# Fitting a nanobody to a DUF2750 domain-containing protein

How does a binder cover a surface where greasy side chains sit beside charged ones? Burying hydrocarbon is favorable, but taking water away from a charge is costly unless a polar partner replaces it. Our target, a DUF2750 domain-containing protein from Gammaproteobacteria, poses this problem across helices, strands and loops.

Target sequence: MRYTPTESEYAAVPRMSDGERLDYFLTRVFETDEVWFLKNPMRPFERSLGGTIYLPVWPYRRFASEAALEQWQDCVPSSVSLDHYLEIMLAEQVSPGALIEIMPRGEAAGCVITPVRLRSILEAMIDVGSYHLDG

Starting nanobody (VHH, 117 residues): QVQLVESGGGLVQSGDSLRLSCTASGRISGFSIMGWYRQAPGKRRELVADIFSAGLTVYADSVKGRFTISRDNTKDTVYLQMNSLKPEDTAVYYCNAYRSGDAAEYWGKGTQVTVSS

The predicted pose of the binder on its target:
């Protein structure tokens, strides 16, 4: 089981479309059982753009760590298991109306998804066993 | 404003096949996810299948192996091939499109699929 991006994957991230970012995030968090986010310093980090709240997430520590060092220097990278993410974070710790921001780059919100939609997708992936980890 | 237009629903017998299609009007390309949901009377709307722009597909367990979702990105059209239909597949099927750049979500008006035993 791999817990870091390959160098090829890392080099490709800047050019990923929104759809590619979403696919990459979903397949990798299902594979690793880790959802990476930032804490500031004791709560999940959320940012506001244009009156909308976003919570950034990443599939690997390396991406979250770089985001903290480069953009959000008061934050520290943290992770939870996929089950904890679904049952606790999405249900209880995301601010009302906030969007999940998938592997953000720069100032603009790029690839975003609602907590309800993300939960639905992840639950379906778990139920069909398409991404089970014993391979 | 994007509108989604479904077609292909109808009344069929158990074991039959149907193919649904959904085309976006207003020509907004770049949907990150297109998919199908369904709602039977007295039940909540449920996911049937999603197809992502990069090729990932996700199916509800109840339809896996019987239904196939596909997407023609040049026409902004999604298809649902429904094989081995069962009475429990009876529902209104809704096309859905999701653009992740701004979290925009669009729904069709639905098409009825009725499977008699």
């Amino acid at each position: 089981m791999r817990y870091t991006p390959t160098e090829s994957e890392y080099a490709a991230v800047p050019r990923m479309s929104d759809g590619e970012r979403l696919d990459y995030f979903l397949t990798r968090v299902f594979e690793t059982d880790e959802v990476w986010f930032l804490k500031n310093p004791m709560r999940p980090f959320e940012r506001s753009l244009g009156g909308t709240i976003y919570l950034p997430v990443w599939p690997y520590r390396r991406f979250a760590s770089e985001a903290a060092l480069e953009q959000w220097q008061d934050c520290v990278p943290s992770s939870v298991s996929l089950d904890h993410y679904l049952e606790i974070m999405l249900a209880e710790q995301v601010s009302p109306g906030a969007l999940i921001e998938i592997m953000p780059r720069g100032e603009a919100a790029g690839c975003v998804i609602t907590p309800v939609r993300l939960r639905s997708i992840l639950e379906a992936m778990i139920d069909v066993g398409s991404y089970h980890l014993d391979g | 404003q994007v509108q989604l237009v479904e077609s292909g629903g109808g009344l069929v017998q158990s074991g039959d096949s149907l193919r649904l299609s959904c085309t976006a009007s207003g020509r907004i390309s770049g949907f990150s996810i297109m998919g199908w949901y369904r709602q039977a009377p007295g039940k909540r709307r449920e996911l049937v299948a999603d197809i992502f722009s990069a090729g990932l597909t996700v199916y509800a367990d109840s339809v896996k192996g019987r239904f196939t979702i596909s997407r023609d990105n040049t026409k902004d059209t999604v298809y649902l091939q429904m094989n081995s239909l069962k009475p429990e597949d009876t529902a209104v099927y809704y096309c859905n499109a999701y653009r992740s750049g701004d979290a925009a979500e669009y729904w069709g008006k639905g098409t009825q699929v009725t499977v008699s035993s």

All structures and binding outcomes here are computed rather than measured. Numbering runs sequentially along each chain, not by an antibody scheme. Each variant is made from the running best, initially the starting nanobody.

## 1. L56I + G101A

Binder L56, in CDR2, lies against target L26 and Y131, and its backbone hydrogen-bonds to target D23. The backbone of G101, in CDR3, bonds to target D18. This variant is predicted to bind far worse, and we drop it.

No reliable pose emerges, so there are no new contacts to read. Isoleucine branches closer to the backbone and alanine restricts it more than glycine does, but we cannot separate their effects.

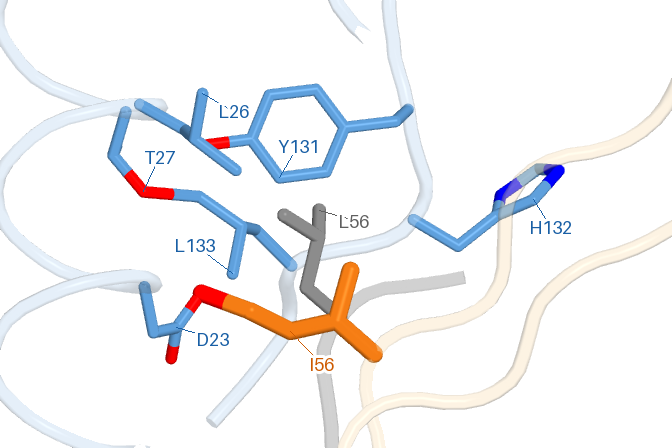
L56I, with the old side chain gray, the new one orange, and target residues including D23, L26 and Y131 blue. Each close-up shows one of several predicted models, with close polar atoms joined by dashes; the text goes by what most predictions agree on, which may be fewer bonds.

## 2. Y98V

Y98, in CDR3, rests on target I113 and hydrogen-bonds to the backbone of target V112 and T114. The modelled complex is far less tight than the running best, so tyrosine stays.

The variant cannot be placed with confidence. Valine removes both the ring and the hydroxyl, and from this change alone either loss could be responsible.

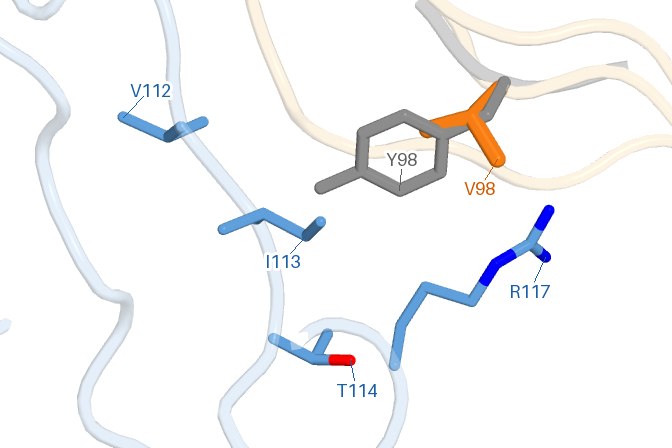
Y98V beside target V112, I113, T114 and R117.

## 3. S32M

S32, in CDR1, only grazes target D18 and G19. As I read the prediction, S32M is a non-event for binding, and it is not kept.

Methionine reaches target G19 and L22, while binder K64 loses target V128 and binder S100 loses target C111. The gains and losses may simply cancel.

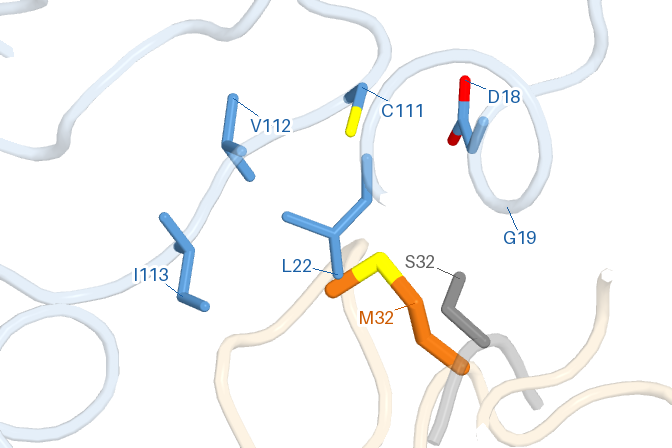
S32M with target D18, G19 and L22.

## 4. L56K

This change puts a positive charge where the CDR2 leucine meets target L26 and Y131. The computed interaction loses a great deal of strength against the running best, and leucine remains.

Again there is no trustworthy pose. A charge probably suits this hydrophobic patch poorly. The isoleucine variant hints that shape matters too, although its second change clouds that comparison.

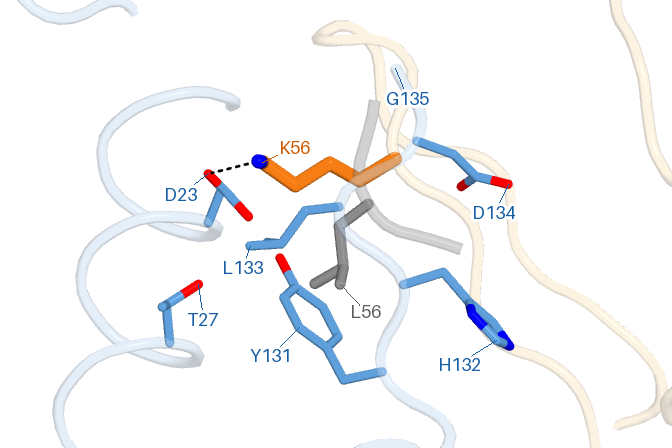
L56K near target D23, T27, Y131 and L133.

## 5. I33F + Y59H

I33, in CDR1, contacts target L22 and R117, while Y59, in CDR2, just brushes target A124 and V128. The prediction is that this variant binds worse, so neither change is kept.

F33 adds contacts with target I113 and I121, H59 stays peripheral, and binder G101 loses its bond to target D18. The larger ring may displace its neighbors, though we cannot rule out a cost from histidine.

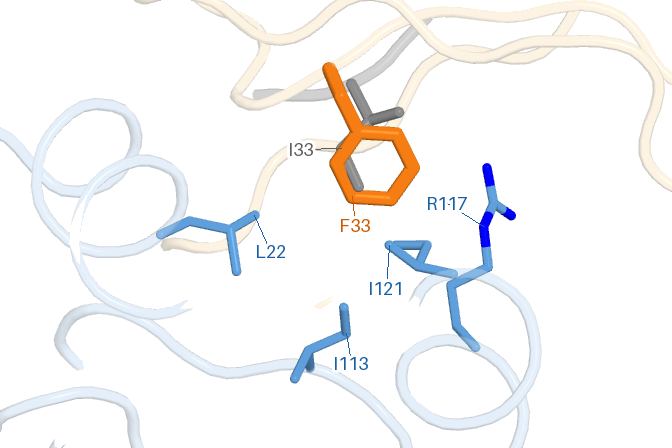
I33F among target L22, I113, R117 and I121.

## 6. S32D + G101R

Both positions face target D18: S32 in CDR1 skims it and neighboring G19, and G101 in CDR3 bonds to it through the backbone. The complex is predicted to be tighter than the running best, and both changes carry forward.

R101 forms a salt bridge with target D18. D32 contacts target D18, G19 and L22 and hydrogen-bonds to the G19 backbone. These gains plausibly outweigh the repulsion between D32 and D18, but neither change can take sole credit. Meanwhile, target R117 loses its contact with binder I33 and its salt bridge with binder D50.

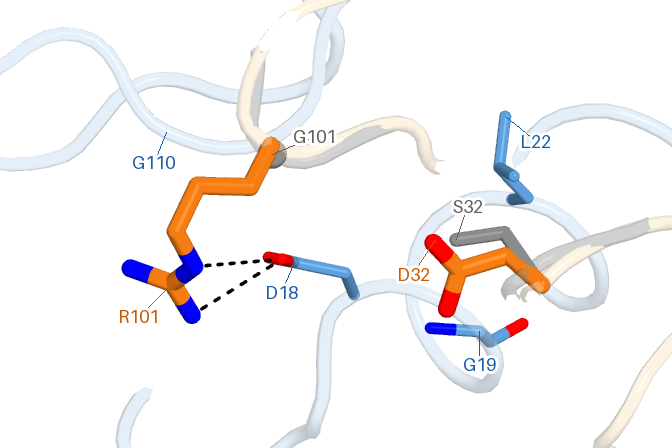
S32D + G101R with target D18, G19, L22 and G110.

## 7. I33L

I33 in CDR1 now leans on target L22, and leucine keeps its size while moving the branch. I read the computed result as a large loss for binding, so isoleucine stays.

L33 trades target L22 for R117, and the salt bridge from binder D50 to R117 returns. Together with the phenylalanine variant, this suggests that the position depends on isoleucine's particular shape, although the contacts hardly explain so large a loss.

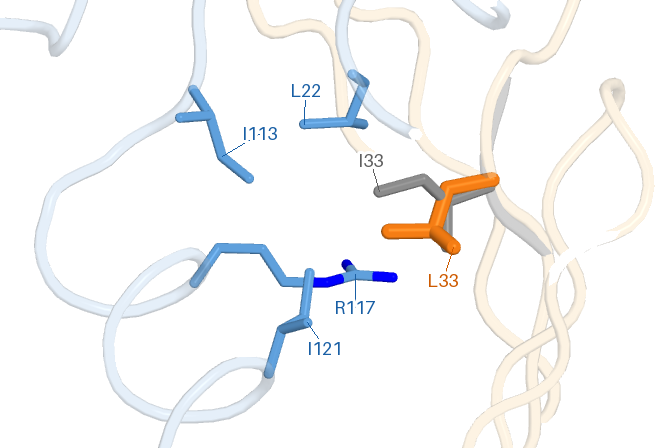
I33L with target L22, I113, R117 and I121.

## 8. S100A

S100, in CDR3, touches target C111 and makes a backbone-to-backbone hydrogen bond with target V112. The predicted interaction gains strength over the running best, and we adopt A100.

Alanine makes the same contacts, so they do not explain the gain. Perhaps the serine hydroxyl gives up water without finding a good partner, a cost that alanine avoids.

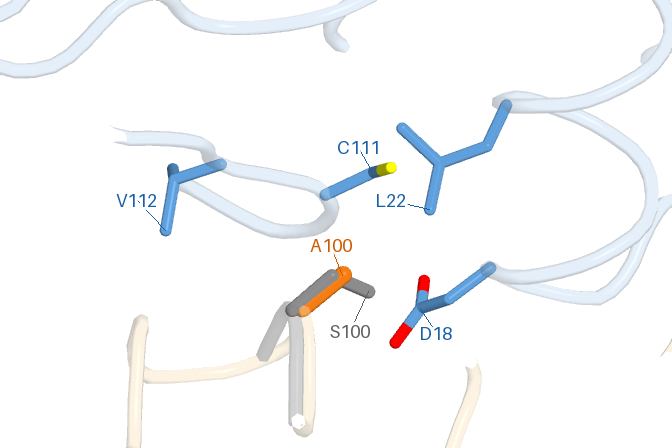
S100A near target D18, L22, C111 and V112.

## 9. F52L

F52, in CDR2, covers the helical residues L22, L26 and I121 of the target. With leucine, the nanobody is expected to bind worse, so we retain phenylalanine.

L52 touches target L22 and D23 but no longer reaches L26 or I121, and binder Y98 loses contact with target R117. The return of the D50 salt bridge does not compensate. Spanning this hydrophobic patch seems to need the broader ring.

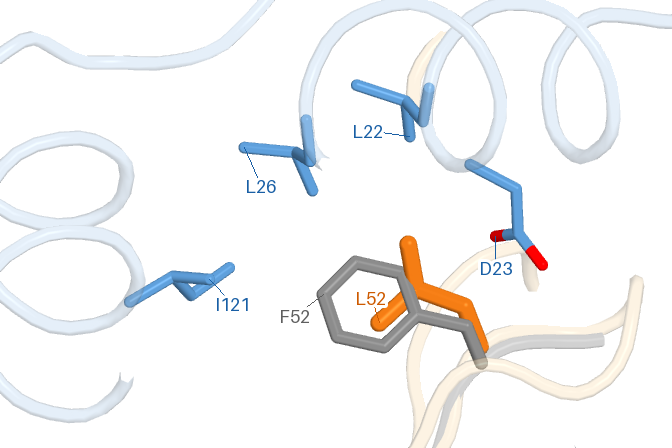
F52L facing target L22, D23, L26 and I121.

## 10. Y98F

In the running best, Y98 of CDR3 lies against target I113 and R117 and hydrogen-bonds to the target V112 backbone. The modelled complex is about as tight as the running best, which stays unchanged.

F98 gives up the hydrogen bond but keeps both packing partners. Compare valine, which was far worse in the earlier background: the ring appears to do the work, and the hydroxyl looks dispensable.

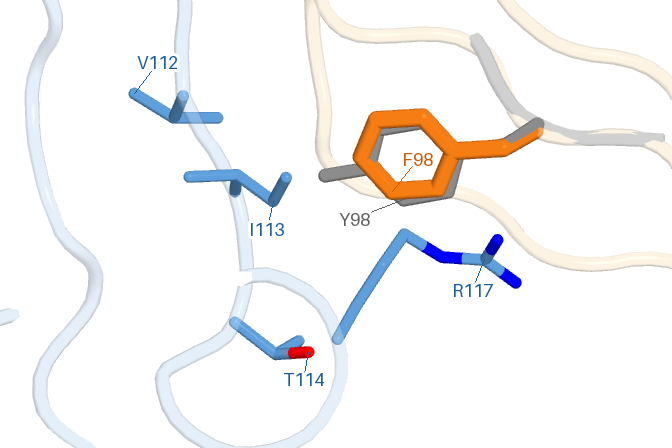
Y98F beside target V112, I113, T114 and R117.

## 11. T57I

T57, in CDR2, touches the target's terminal G135. On this prediction, I count T57I as a gain for binding, and it joins the running best.

I57 sits against target H132 and D134 and pairs its backbone with that of H132. Binder L56 also picks up target L133, A54 takes over from D32 in packing against target G19, and framework L47 meets target S120. Isoleucine favors an extended backbone and offers more hydrocarbon, which may help it align with this target strand.

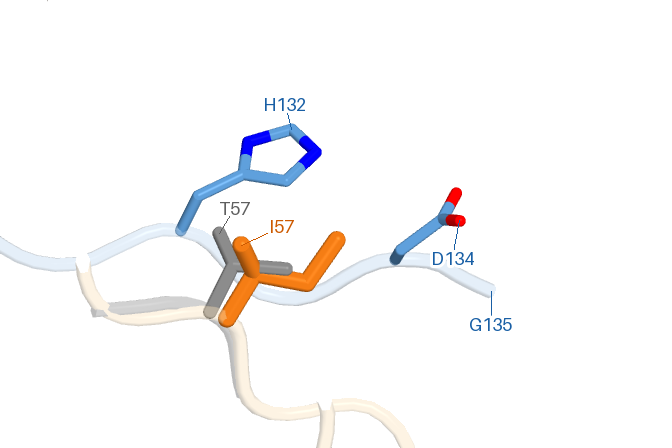
T57I alongside target H132, D134 and G135.

## 12. G55F

G55, in CDR2, now uses its backbone to hydrogen-bond with target D23 and the backbone of target D134. This variant is computed to bind far worse, and we discard it.

F55 keeps the D23 bond but loses the one to D134. Its binder neighbors also slip: A54 leaves target G19, and L56 stops packing against target D23 and L133. The loop probably needs glycine's small size or its unusual backbone freedom.

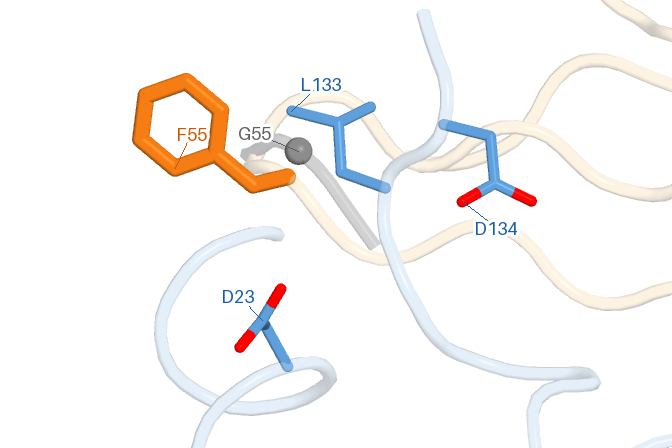
G55F with target D23, L133 and D134.

## 13. D102Y

D102, in CDR3, makes only glancing contact with target V112. The predicted complex is less tight than the running best, so aspartate stays.

Tyrosine is just as marginal, and its own contacts do not explain the result. Binder L47 and A54 lose target S120 and G19 respectively, which might reflect a small shift in how the nanobody sits.

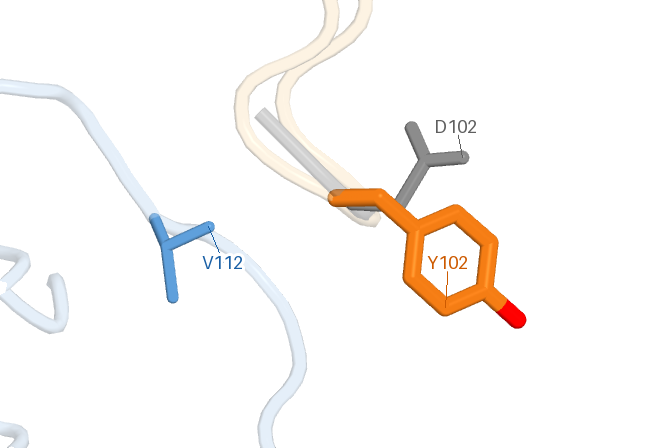
D102Y near target V112.

## 14. G55Y

Here tyrosine replaces the CDR2 glycine whose backbone bonds to target D23 and D134. The modelled interaction is much weaker than that of the running best, and glycine remains.

Both hydrogen bonds survive, yet binder A54 loses target G19 and I57 stops packing against target H132. A broken D134 bond therefore cannot explain both aromatic variants. Crowding or backbone strain is the likelier common cause.

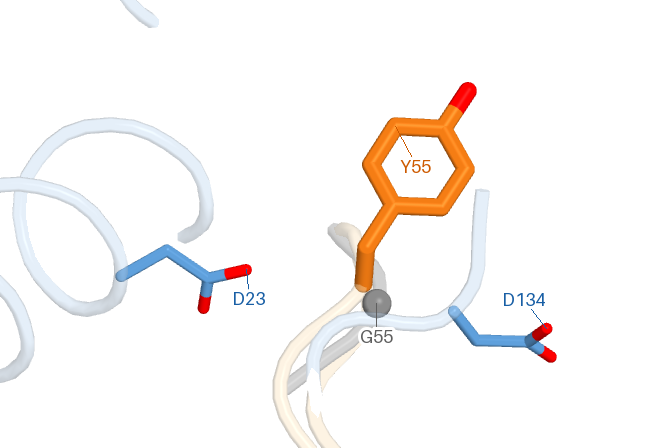
G55Y with target D23 and D134.

## 15. N96D

N96, in CDR3, hydrogen-bonds to target R117. The variant is predicted to bind about the same, so the running best keeps asparagine.

D96 turns the hydrogen bond into a salt bridge. Binder E105 already pairs with R117, so the extra attraction may only repay the cost of burying another charge.

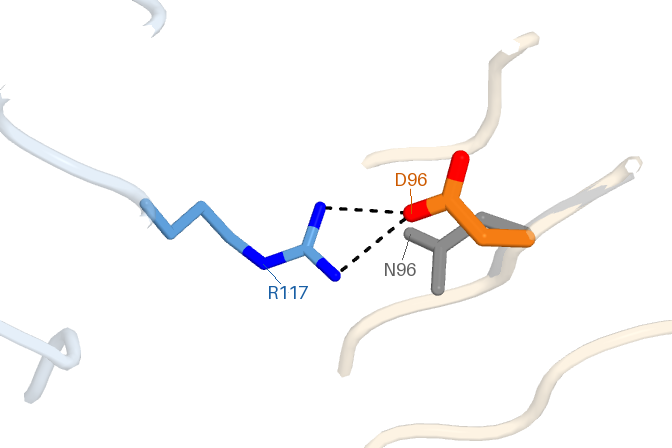
N96D beside target R117.

## The overall best design

The best design carries S32D + T57I + S100A + G101R. Its interface is confidently modelled, and it is predicted to bind far better than the starting nanobody.

Final sequence: QVQLVESGGGLVQSGDSLRLSCTASGRISGFDIMGWYRQAPGKRRELVADIFSAGLIVYADSVKGRFTISRDNTKDTVYLQMNSLKPEDTAVYYCNAYRARDAAEYWGKGTQVTVSS

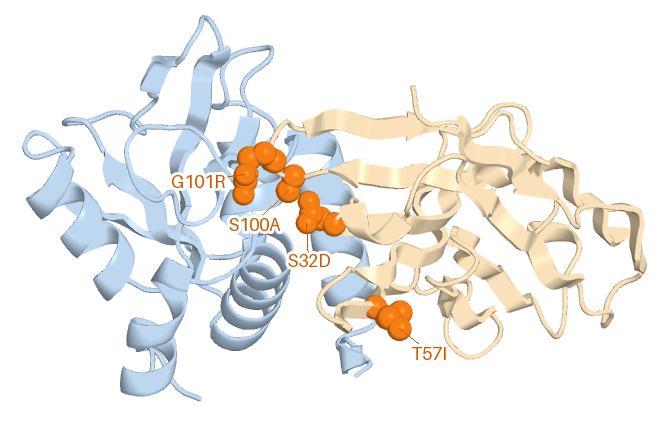
The final complex, with the target pale blue, the binder pale orange, and the side chains of S32D + T57I + S100A + G101R as orange spheres.

## What this target wants from a binder

The predictions favor closely fitted hydrophobic side chains: isoleucine at 33 against target L22, phenylalanine at 52 across target L22, L26 and I121, leucine at 56 against target L26 and Y131, and an aromatic ring at 98 over target I113 and R117. Where the two backbones pair, they favor glycine at 55, isoleucine at 57 and alanine at 100.

Among polar residues, they favor D32 and R101 together around target D18, and either asparagine or aspartate at 96 alongside E105 at target R117. More salt bridges to R117 bring no evident predicted benefit: D96 is neutral in effect, and the D50 bridge reappears only in poorer variants.

The changes to avoid are aromatic bulk at 55, lysine at 56, reshaping at 33, tyrosine at 102, and loss of the ring at 52 or 98.